Substitutions in an antibody Fv against acyl carrier protein

The starting design is an antibody Fv that cannot be placed with confidence on its target, an acyl carrier protein from Lactobacillales. All structures and binding effects described here, however plausible, are computed rather than measured.

Target: MTRSEIFTKIADIIADRFEVDRDQINEQLNFKQDLDADSIDFVEFVLELEDTFNAEISDEDAEKLNTIGEVVDYIVAHQEQK

Starting design: VH: QVQLQESGPGLVKPSETLSLTCTVSGFTGTGFPDHWVRQAPGKGLEWLGVILLSGRTFYNTPFTSRLTISVDTSKNQFSLKLSSVTAADTAVYYCARLGSGAEIHWGQGTLVTVSS VL: EIVLTQSPDFQSVTPKEKVTITCRASQSVLKRLHWYQQKPDQSPKLLIKHATTLASGIPSRFSGSGSGTDFTLTINSLEAEDAATYYCQQLANNLSTFGQGTKLEIK

Backbone model:
């Protein structure tokens, strides 16, 4: 998948889950600070990313991801890895 | 596949501490909100609390003074202690973990009876 | 504390009919609401996650709708095996509650 396609899928997930206008979602959006999200919301988001992209995201790596852009970069770097 | 198994005494005397352990197997990836839920005979589901991988705990309000949830990540286990039990604490106790696909995986439950 | 109130408490239903169960939250939970099926002597089984998403392995006759405070579980052609108790669950602010349950029986 291209970086743009990955961003689009992630943005669609966030728009649906948090009822946020798609226009407000950009790579600088901070999942924890810019959304009314708690620790369980973040874990659920990571698990959905793993399912959507057929990926494994370690707990250590997940804790370092704060913005949508960082998530996209992570998926690009790790896609098709197992 | 993820499997959860509750273990511990099935009978506990009033005023004592109910203690249960949940052993998790077949788990990969991030699935660290670990929950305890109970169900009194003929009643609905009652959420007790959760422990996050960080060790932070959140308890249902009526249980905050009696409930302790802990985790042993080296054994892939998490535990429940409920102090000062009464007959009202008689229930089937379930452990559950949030796992792959953002779906909760449940143990089969264990009945704990509080009786003199 | 967020209270979930289900309706109805009990319903006697005929196979092949459409069944609707509602869950109302005392304050908004966005889409942080899940539906479970529980048969006697079994652990709960996840049906719907995040208000609308069908869980793995669940038949397409089950669907969920709603967000915020008002949620609906629908069974679009009841099968005899769907006789069970149904619970909604919310998980907001690292806390969780269940609705009181809705029991479906077959006529």
């Amino acid at each position: 998948m291209t970086r743009s396609e990955i961003f689009t899928k992630i943005a669609d997930i966030i728009a649906d889950r948090f009822e946020v206008d798609r226009d407000q979602i950009n790579e600088q959006l901070n999942f924890k600070q810019d959304l009314d999200a708690d620790s369980i919301d973040f874990v659920e988001f990571v698990l959905e990313l793993e399912d959507t992209f057929n990926a494994e995201i370690s707990d250590e790596d997940a804790e370092k991801l704060n913005t949508i852009g960082e998530v996209v970069d992570y998926i690009v770097a790790h896609q098709e890895q197992k | 596949q993820v499997q959860l198994q509750e273990s511990g005494p099935g009978l506990v005397k009033p005023s004592e501490t109910l203690s249960l352990t949940c052993t998790v197997s077949g788990f990969t990836g991030t699935g660290f909100p670990d929950h305890w839920v109970r169900q009194a005979p003929g009643k609905g589901l009652e959420w007790l609390g959760v422990i996050l991988l960080s060790g932070r705990t959140f308890y249902n309000t009526p249980f905050t003074s009696r409930l302790t949830i802990s985790v042993d990540t080296s054994k892939n286990q998490f535990s429940l202690k409920l102090s000062s039990v009464t007959a009202a604490d008689t229930a089937v106790y379930y452990c559950a973990r949030l796992g792959s696909g953002a779906e909760i995986h449940w143990g089969q439950g264990t009945l704990v009876t509080v009786s003199s | 504390e967020i209270v979930l109130t289900q309706s109805p408490d009990f319903q006697s239903v005929t196979p092949k009919e459409k069944v609707t169960i509602t869950c109302r939250a005392s304050q908004s939970v966005l889409k942080r609401l899940h539906w479970y099926q529980q048969k006697p002597d079994q652990s709960p089984k996840l049906l719907i996650k995040h208000a609308t998403t069908l869980a793995s392995g669940i038949p397409s006759r089950f669907s969920g709708s709603g967000s915020g405070t008002d949620f609906t579980l629908t069974i679009n052609s009841l099968e005899a095996e769907d006789a069970a108790t149904y619970y909604c669950q919310q998980l907001a602010n690292n806390l969780s509650t269940f609705g009181q349950g809705t029991k479906l029986e077959i006529k």

Numbering runs sequentially along each chain, and binder residues are marked heavy-chain or light-chain. Each variant is built on and compared with the template, the best design so far.

How does light-chain His50Asp fare, in CDR-L2, where the histidine has no reliable contacts to go by?

Result: It is computed to be unfavorable, and the starting design remains the template. The Fv still has no dependable placement, so contacts cannot explain why.

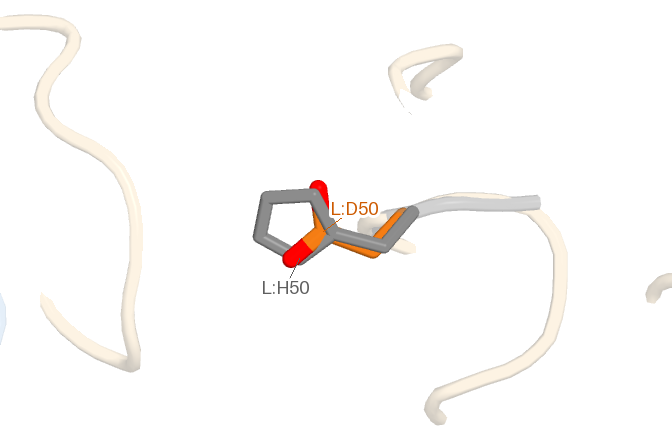
Light-chain His50Asp, with the old binder laid onto the new pose, the old side chain gray and the new orange; target residues, blue in close-ups, are too distant to draw. Dashes in these pictures mark polar contacts in a single prediction; the description keeps to bonds found in a majority of the models.

What follows from heavy-chain Gly31Ile in CDR-H1 with heavy-chain Leu53Ser in CDR-H2, neither old residue having an assignable partner?

Result: The pair is computed to be strongly favorable and becomes the template. The isoleucine rests against target Val46, Leu47, Ser58 and Asp59, while the serine hydrogen-bonds to Asp59. Nonpolar burial and a polar bond may both help, but their shares cannot be separated.

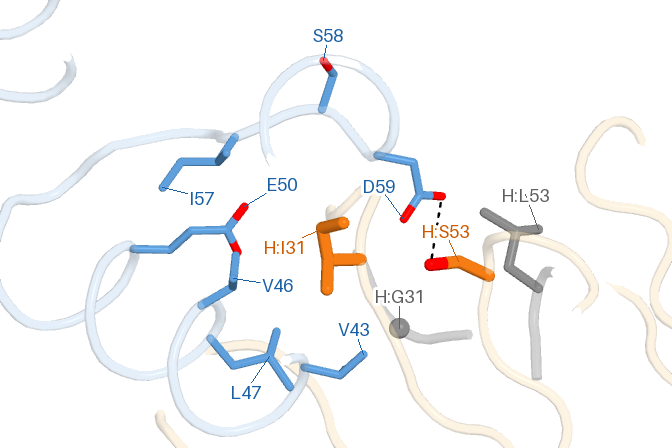
Heavy-chain Gly31Ile and Leu53Ser, with target Val46, Leu47, Ser58 and Asp59.

Heavy-chain Ala102, in CDR-H3, makes no lasting target contact. What does Ala102Leu do?

Result: Computed to be favorable, it joins the template. The leucine reaches Glu44, Leu47 and Glu48 on a target helix, and heavy-chain Gly101 gains a backbone hydrogen bond to that Leu47. The longer side chain probably covers surface that alanine leaves exposed.

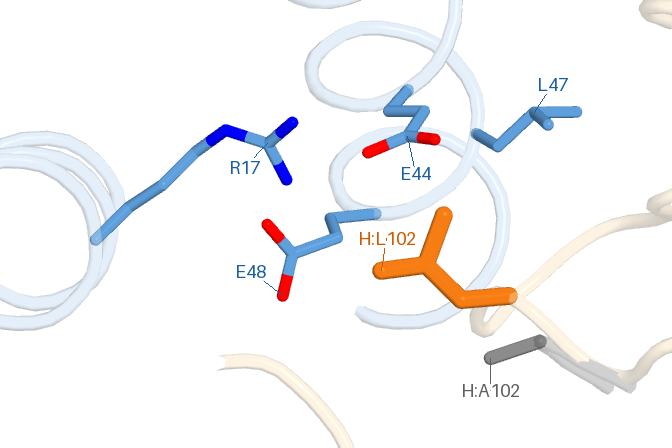
Heavy-chain Ala102Leu, with target Glu44, Leu47 and Glu48.

Heavy-chain Val50 (CDR-H2) touches target Ile40, and heavy-chain Leu98 (CDR-H3) touches target Glu44. How do Val50Gln and Leu98Tyr fare together?

Result: The variant is computed to be strongly unfavorable and is dropped. Glutamine still meets target Ile40, but tyrosine leaves Glu44 and only grazes Leu47. Either a polar amide on a nonpolar spot or an ill-fitting ring could be responsible.

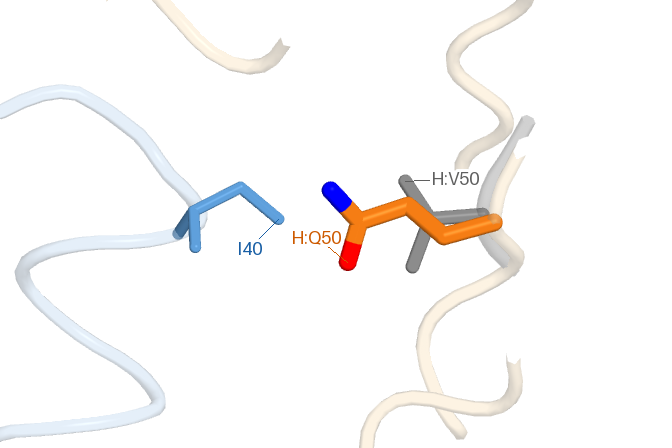
Heavy-chain Val50Gln, with target Ile40.

Heavy-chain Ile31 now lies against target Val46, Ile57, Ser58 and Asp59. What is the effect of Ile31Arg?

Result: This substitution is computed to be strongly unfavorable, so isoleucine stays. Arginine forms a salt bridge with target Asp59, but heavy-chain Ser53 loses its hydrogen bond there, as does heavy-chain Ser100 with target Glu50. Bringing a charge beside target Val43, Val46 and Leu47 may cost more than the bridge returns.

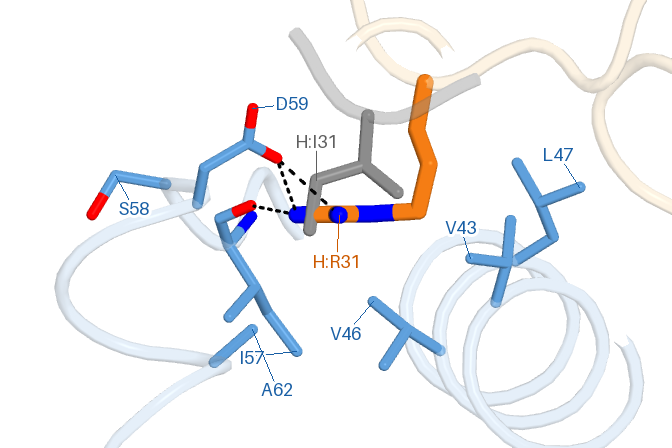
Heavy-chain Ile31Arg, with target Val43, Val46, Leu47 and Asp59.

Heavy-chain Thr28 (CDR-H1) brushes target Glu56, while heavy-chain Leu102 covers target Glu44, Leu47 and Glu48. What comes of Thr28Ser with Leu102Pro?

Result: The template stands, as the pair is computed to be strongly unfavorable. Serine sits much as threonine does, but proline only skims target Asp51, and two neighboring CDR-H3 hydrogen bonds to the target disappear. Proline, which restricts backbone shape, is the likelier cause, though it is not tested alone.

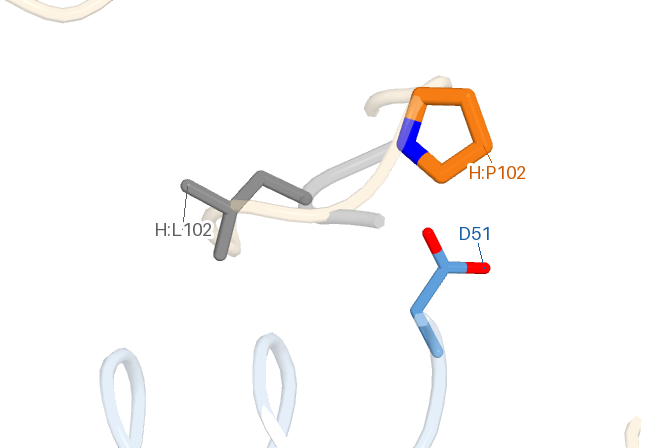
Heavy-chain Leu102Pro, with target Asp51 and the old binder laid onto the new pose.

Light-chain Lys31, in CDR-L1, leans on target Glu19. How does Lys31Ser compare?

Result: It is computed to be about neutral and is not kept. Serine stays against Glu19 and hydrogen-bonds to it, while light-chain Ser67 loses its own bond to that glutamate. The two changes may cancel.

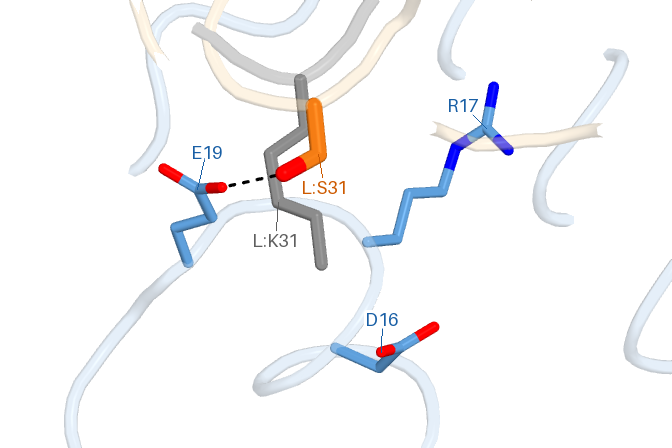
Light-chain Lys31Ser, with target Asp16, Arg17 and Glu19.

Light-chain Leu30, also in CDR-L1, has no consistent target partner. What happens with Leu30Arg?

Result: The substitution is computed to be favorable and is carried forward. Arginine lies against target Phe18 and forms a salt bridge with Asp41, while light-chain Arg32 gains one with target Asp38. Added positive charge seems to suit this acidic patch.

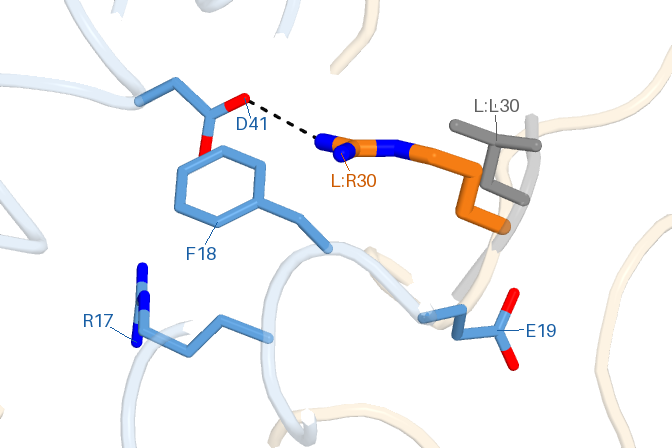
Light-chain Leu30Arg, with target Phe18 and Asp41.

Heavy-chain Leu52 (CDR-H2) contacts target Ser39 and Val43. Light-chain Asn94 (CDR-L3) hydrogen-bonds to target Asp38 and to the backbone of Ser39 and Ile40. What do Leu52Tyr and Asn94His do together?

Result: They are computed to be strongly unfavorable, and neither is kept. Histidine touches target Asp38 and Ser39 without those hydrogen bonds, and tyrosine retains only Val43. Losing the asparagine's bonds plausibly matters, although the bulkier tyrosine may contribute.

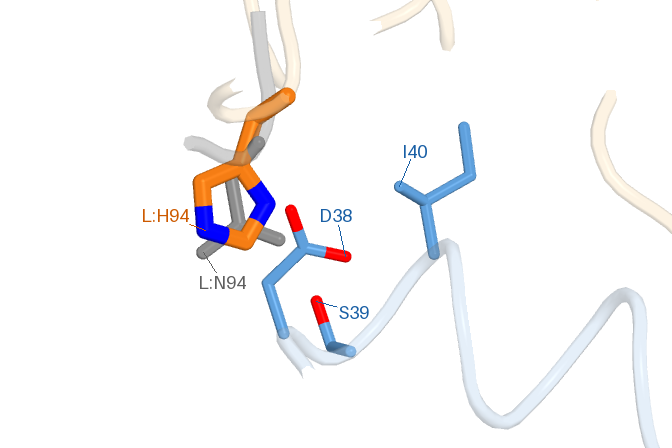
Light-chain Asn94His, with target Asp38, Ser39 and Ile40.

Light-chain Arg32, in CDR-L1, forms salt bridges with target Asp38 and Asp41. How does Arg32Tyr fare?

Result: Tyrosine is computed to be strongly unfavorable, leaving the template unchanged. It hydrogen-bonds to target Asp41, but both bridges vanish, along with that of light-chain Arg30. A neutral hydroxyl apparently cannot replace the charge.

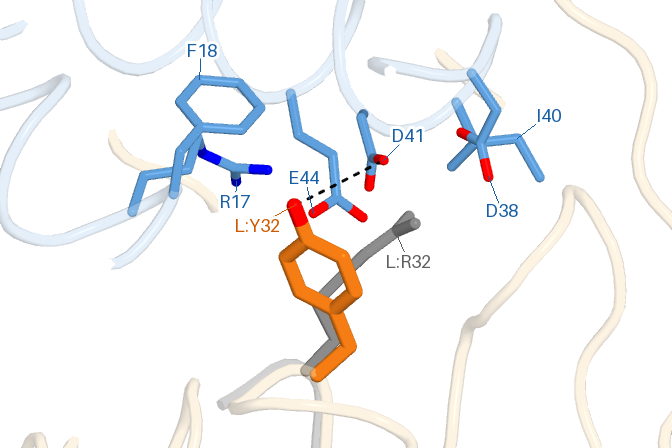
Light-chain Arg32Tyr, with target Phe18, Asp38 and Asp41.

In the current template, heavy-chain Ile31 touches target Val43, Val46 and Asp59. What does Ile31His bring?

Result: The variant is computed to be unfavorable and is set aside. Histidine hydrogen-bonds to target Glu50, Asp59 and the Ile57 backbone, yet these bonds may not repay the cost of stripping water from a polar ring.

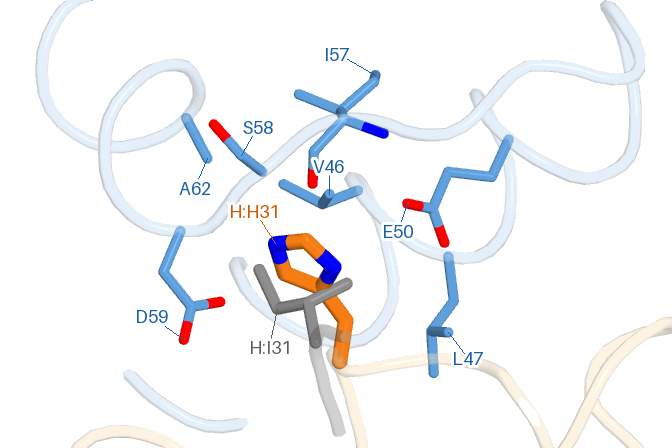
Heavy-chain Ile31His, with target Val46, Glu50, Ile57 and Asp59.

What if heavy-chain Ile31Phe, at that same site, is combined with heavy-chain Leu98Val, where the leucine spans target Glu44 and Leu47?

Result: The combination is computed to be unfavorable and is not adopted. Phenylalanine adds target Leu47 and Ala62 to the isoleucine's partners, while valine gives up Glu44. The shorter valine may outweigh any gain from the ring, but neither substitution is isolated.

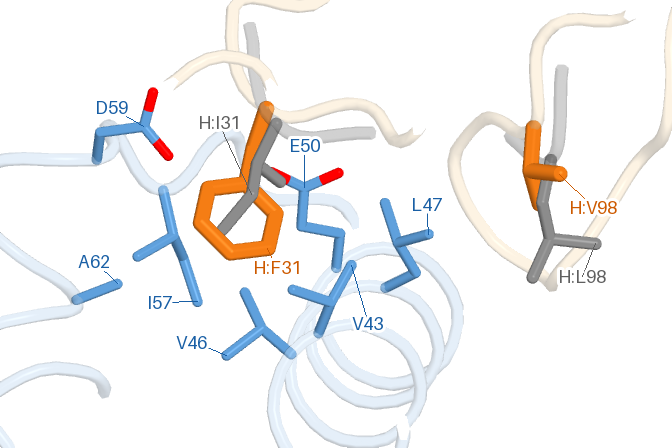
Heavy-chain Ile31Phe and Leu98Val, with target Val43, Val46, Leu47 and Ala62.

Heavy-chain Ser100, in CDR-H3, has only glancing contact with target Leu47 and Asp51. What is the effect of Ser100Leu?

Result: The effect is computed to be roughly neutral, and serine stays. Leucine settles against target Glu50, a charged partner that probably offers it little.

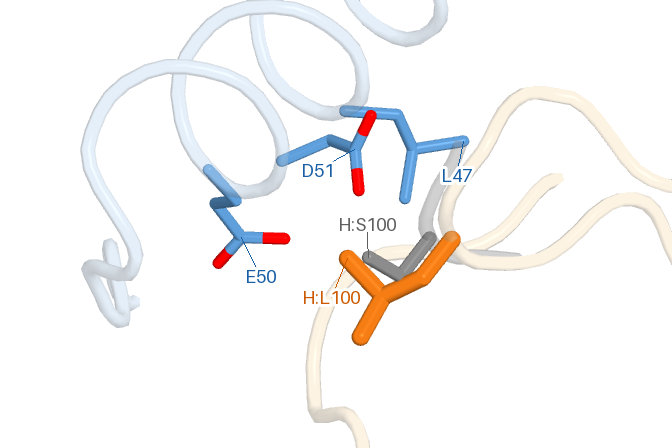
Heavy-chain Ser100Leu, with target Leu47, Glu50 and Asp51.

How does heavy-chain Ile31Trp compare, given the isoleucine's place against target Val43, Val46 and Asp59?

Result: Tryptophan is computed to be about equivalent, so the template holds. It keeps those partners, reaches target Phe42 and Ala62, and hydrogen-bonds to the Ile57 backbone. Heavy-chain Ser53 loses its bond to target Asp59, perhaps offsetting the wider nonpolar contact.

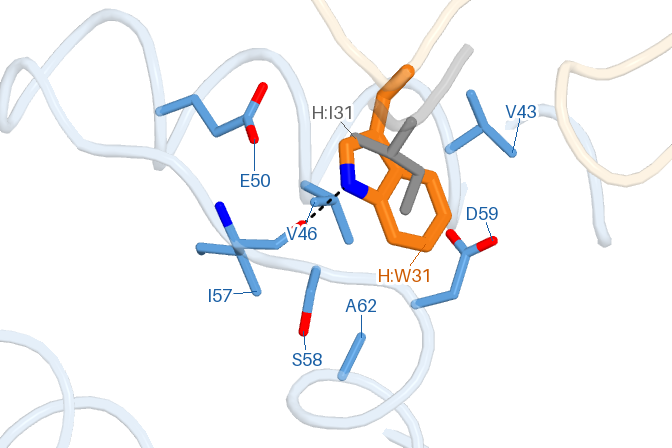
Heavy-chain Ile31Trp, with target Val43, Val46, Ile57, Asp59 and Ala62.

Heavy-chain Thr30, in CDR-H1, skims the target from Glu56 to Asp59. What does Thr30Phe do?

Result: Computed to be essentially neutral, it is left out. The ring lies along target loop residues Glu56, Ile57 and Ser58, a stretch possibly too exposed to reward it.

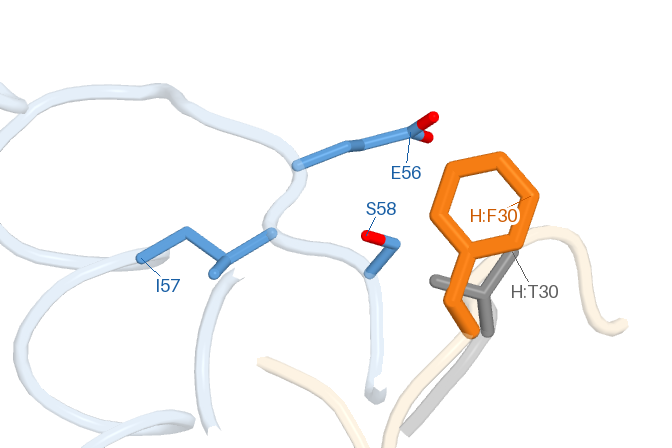
Heavy-chain Thr30Phe, with target Glu56, Ile57 and Ser58.

Heavy-chain Ile31 meets target Val43, Val46 and Asp59, and heavy-chain Leu102 meets target Glu44 and Leu47. What follows from Ile31His with Leu102Tyr?

Result: This variant is computed to be strongly unfavorable and is discarded. Histidine bonds to target Asp59 and the Ile57 backbone, while tyrosine keeps Glu44 but loses Leu47. Since histidine alone costs less, the tyrosine probably adds to the penalty.

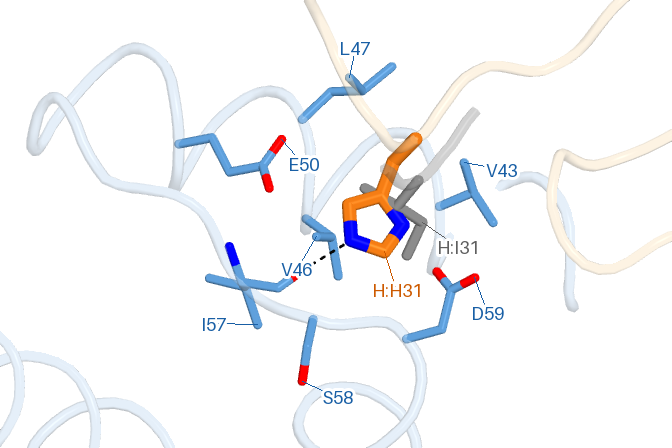
Heavy-chain Ile31His, with target Val46, Leu47, Ile57 and Asp59.

In CDR-H3, heavy-chain Gly99 grazes target Leu47, and heavy-chain Gly101 grazes target Leu47 and Asp51. How do Gly99Met and Gly101Asn fare together?

Result: They are computed to be about neutral and are not retained. Methionine scarcely reaches target Leu47 and asparagine only brushes Asp51, so the added side chains seem to find little to engage.

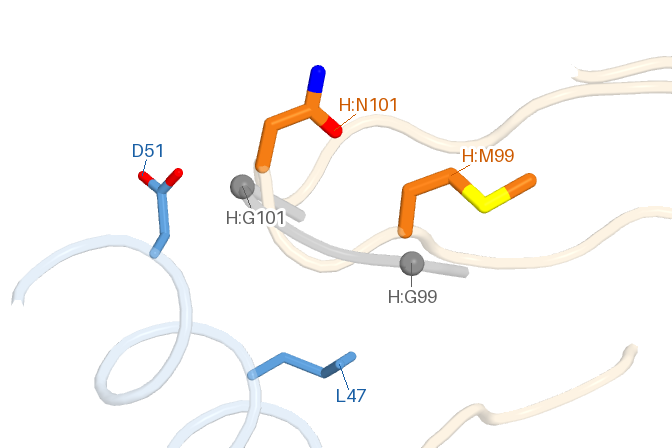
Heavy-chain Gly99Met and Gly101Asn, with target Leu47 and Asp51.

The best design overall carries heavy-chain Gly31Ile, Leu53Ser and Ala102Leu with light-chain Leu30Arg. It is computed to be strongly favorable relative to the start, and its interface is predicted with confidence.

Final design: VH: QVQLQESGPGLVKPSETLSLTCTVSGFTGTIFPDHWVRQAPGKGLEWLGVILSSGRTFYNTPFTSRLTISVDTSKNQFSLKLSSVTAADTAVYYCARLGSGLEIHWGQGTLVTVSS VL: EIVLTQSPDFQSVTPKEKVTITCRASQSVRKRLHWYQQKPDQSPKLLIKHATTLASGIPSRFSGSGSGTDFTLTINSLEAEDAATYYCQQLANNLSTFGQGTKLEIK

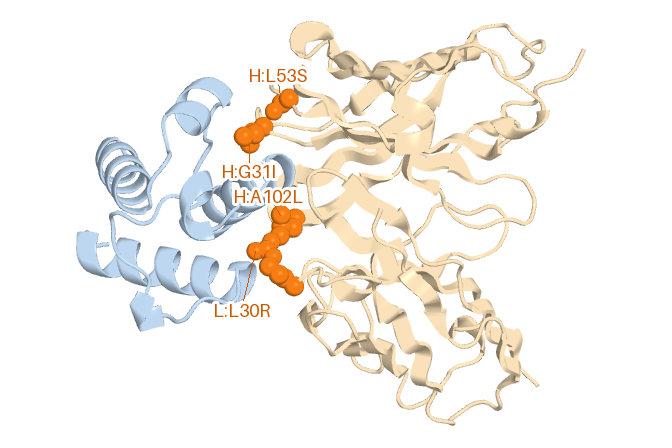
The whole final complex, with the target pale blue, the binder pale orange and side chains that differ from the start as orange spheres.

The predictions favor a binder that covers the target's nonpolar helical face, made of Ile40, Val43, Val46 and Leu47, with aliphatic side chains. Heavy-chain Ile31, Pro33, Val50, Leu52, Leu98 and Leu102 do this. At heavy-chain position 31, tryptophan does about as well as isoleucine, and at heavy-chain 102 leucine outperforms alanine. Beside this patch, the small polar heavy-chain Ser53 bonds to target Asp59.

On the light-chain side, the predictions favor arginines at positions 30 and 32, facing target Asp38 and Asp41, and retention of light-chain Asn94, which bonds to the backbone of target Ser39 and Ile40. Light-chain position 31 and heavy-chain positions 30, 99, 100 and 101 tolerate the substitutions tried without clear gain.

The clearest things to avoid are arginine or histidine at heavy-chain 31 and loss of the charge at light-chain 32. Evidence from paired substitutions also cautions against replacing the aliphatic residues at heavy-chain 50, 52, 98 and 102. Extra contacts alone do not improve predicted binding, which appears to depend on matching each side chain's chemistry to the surface it meets.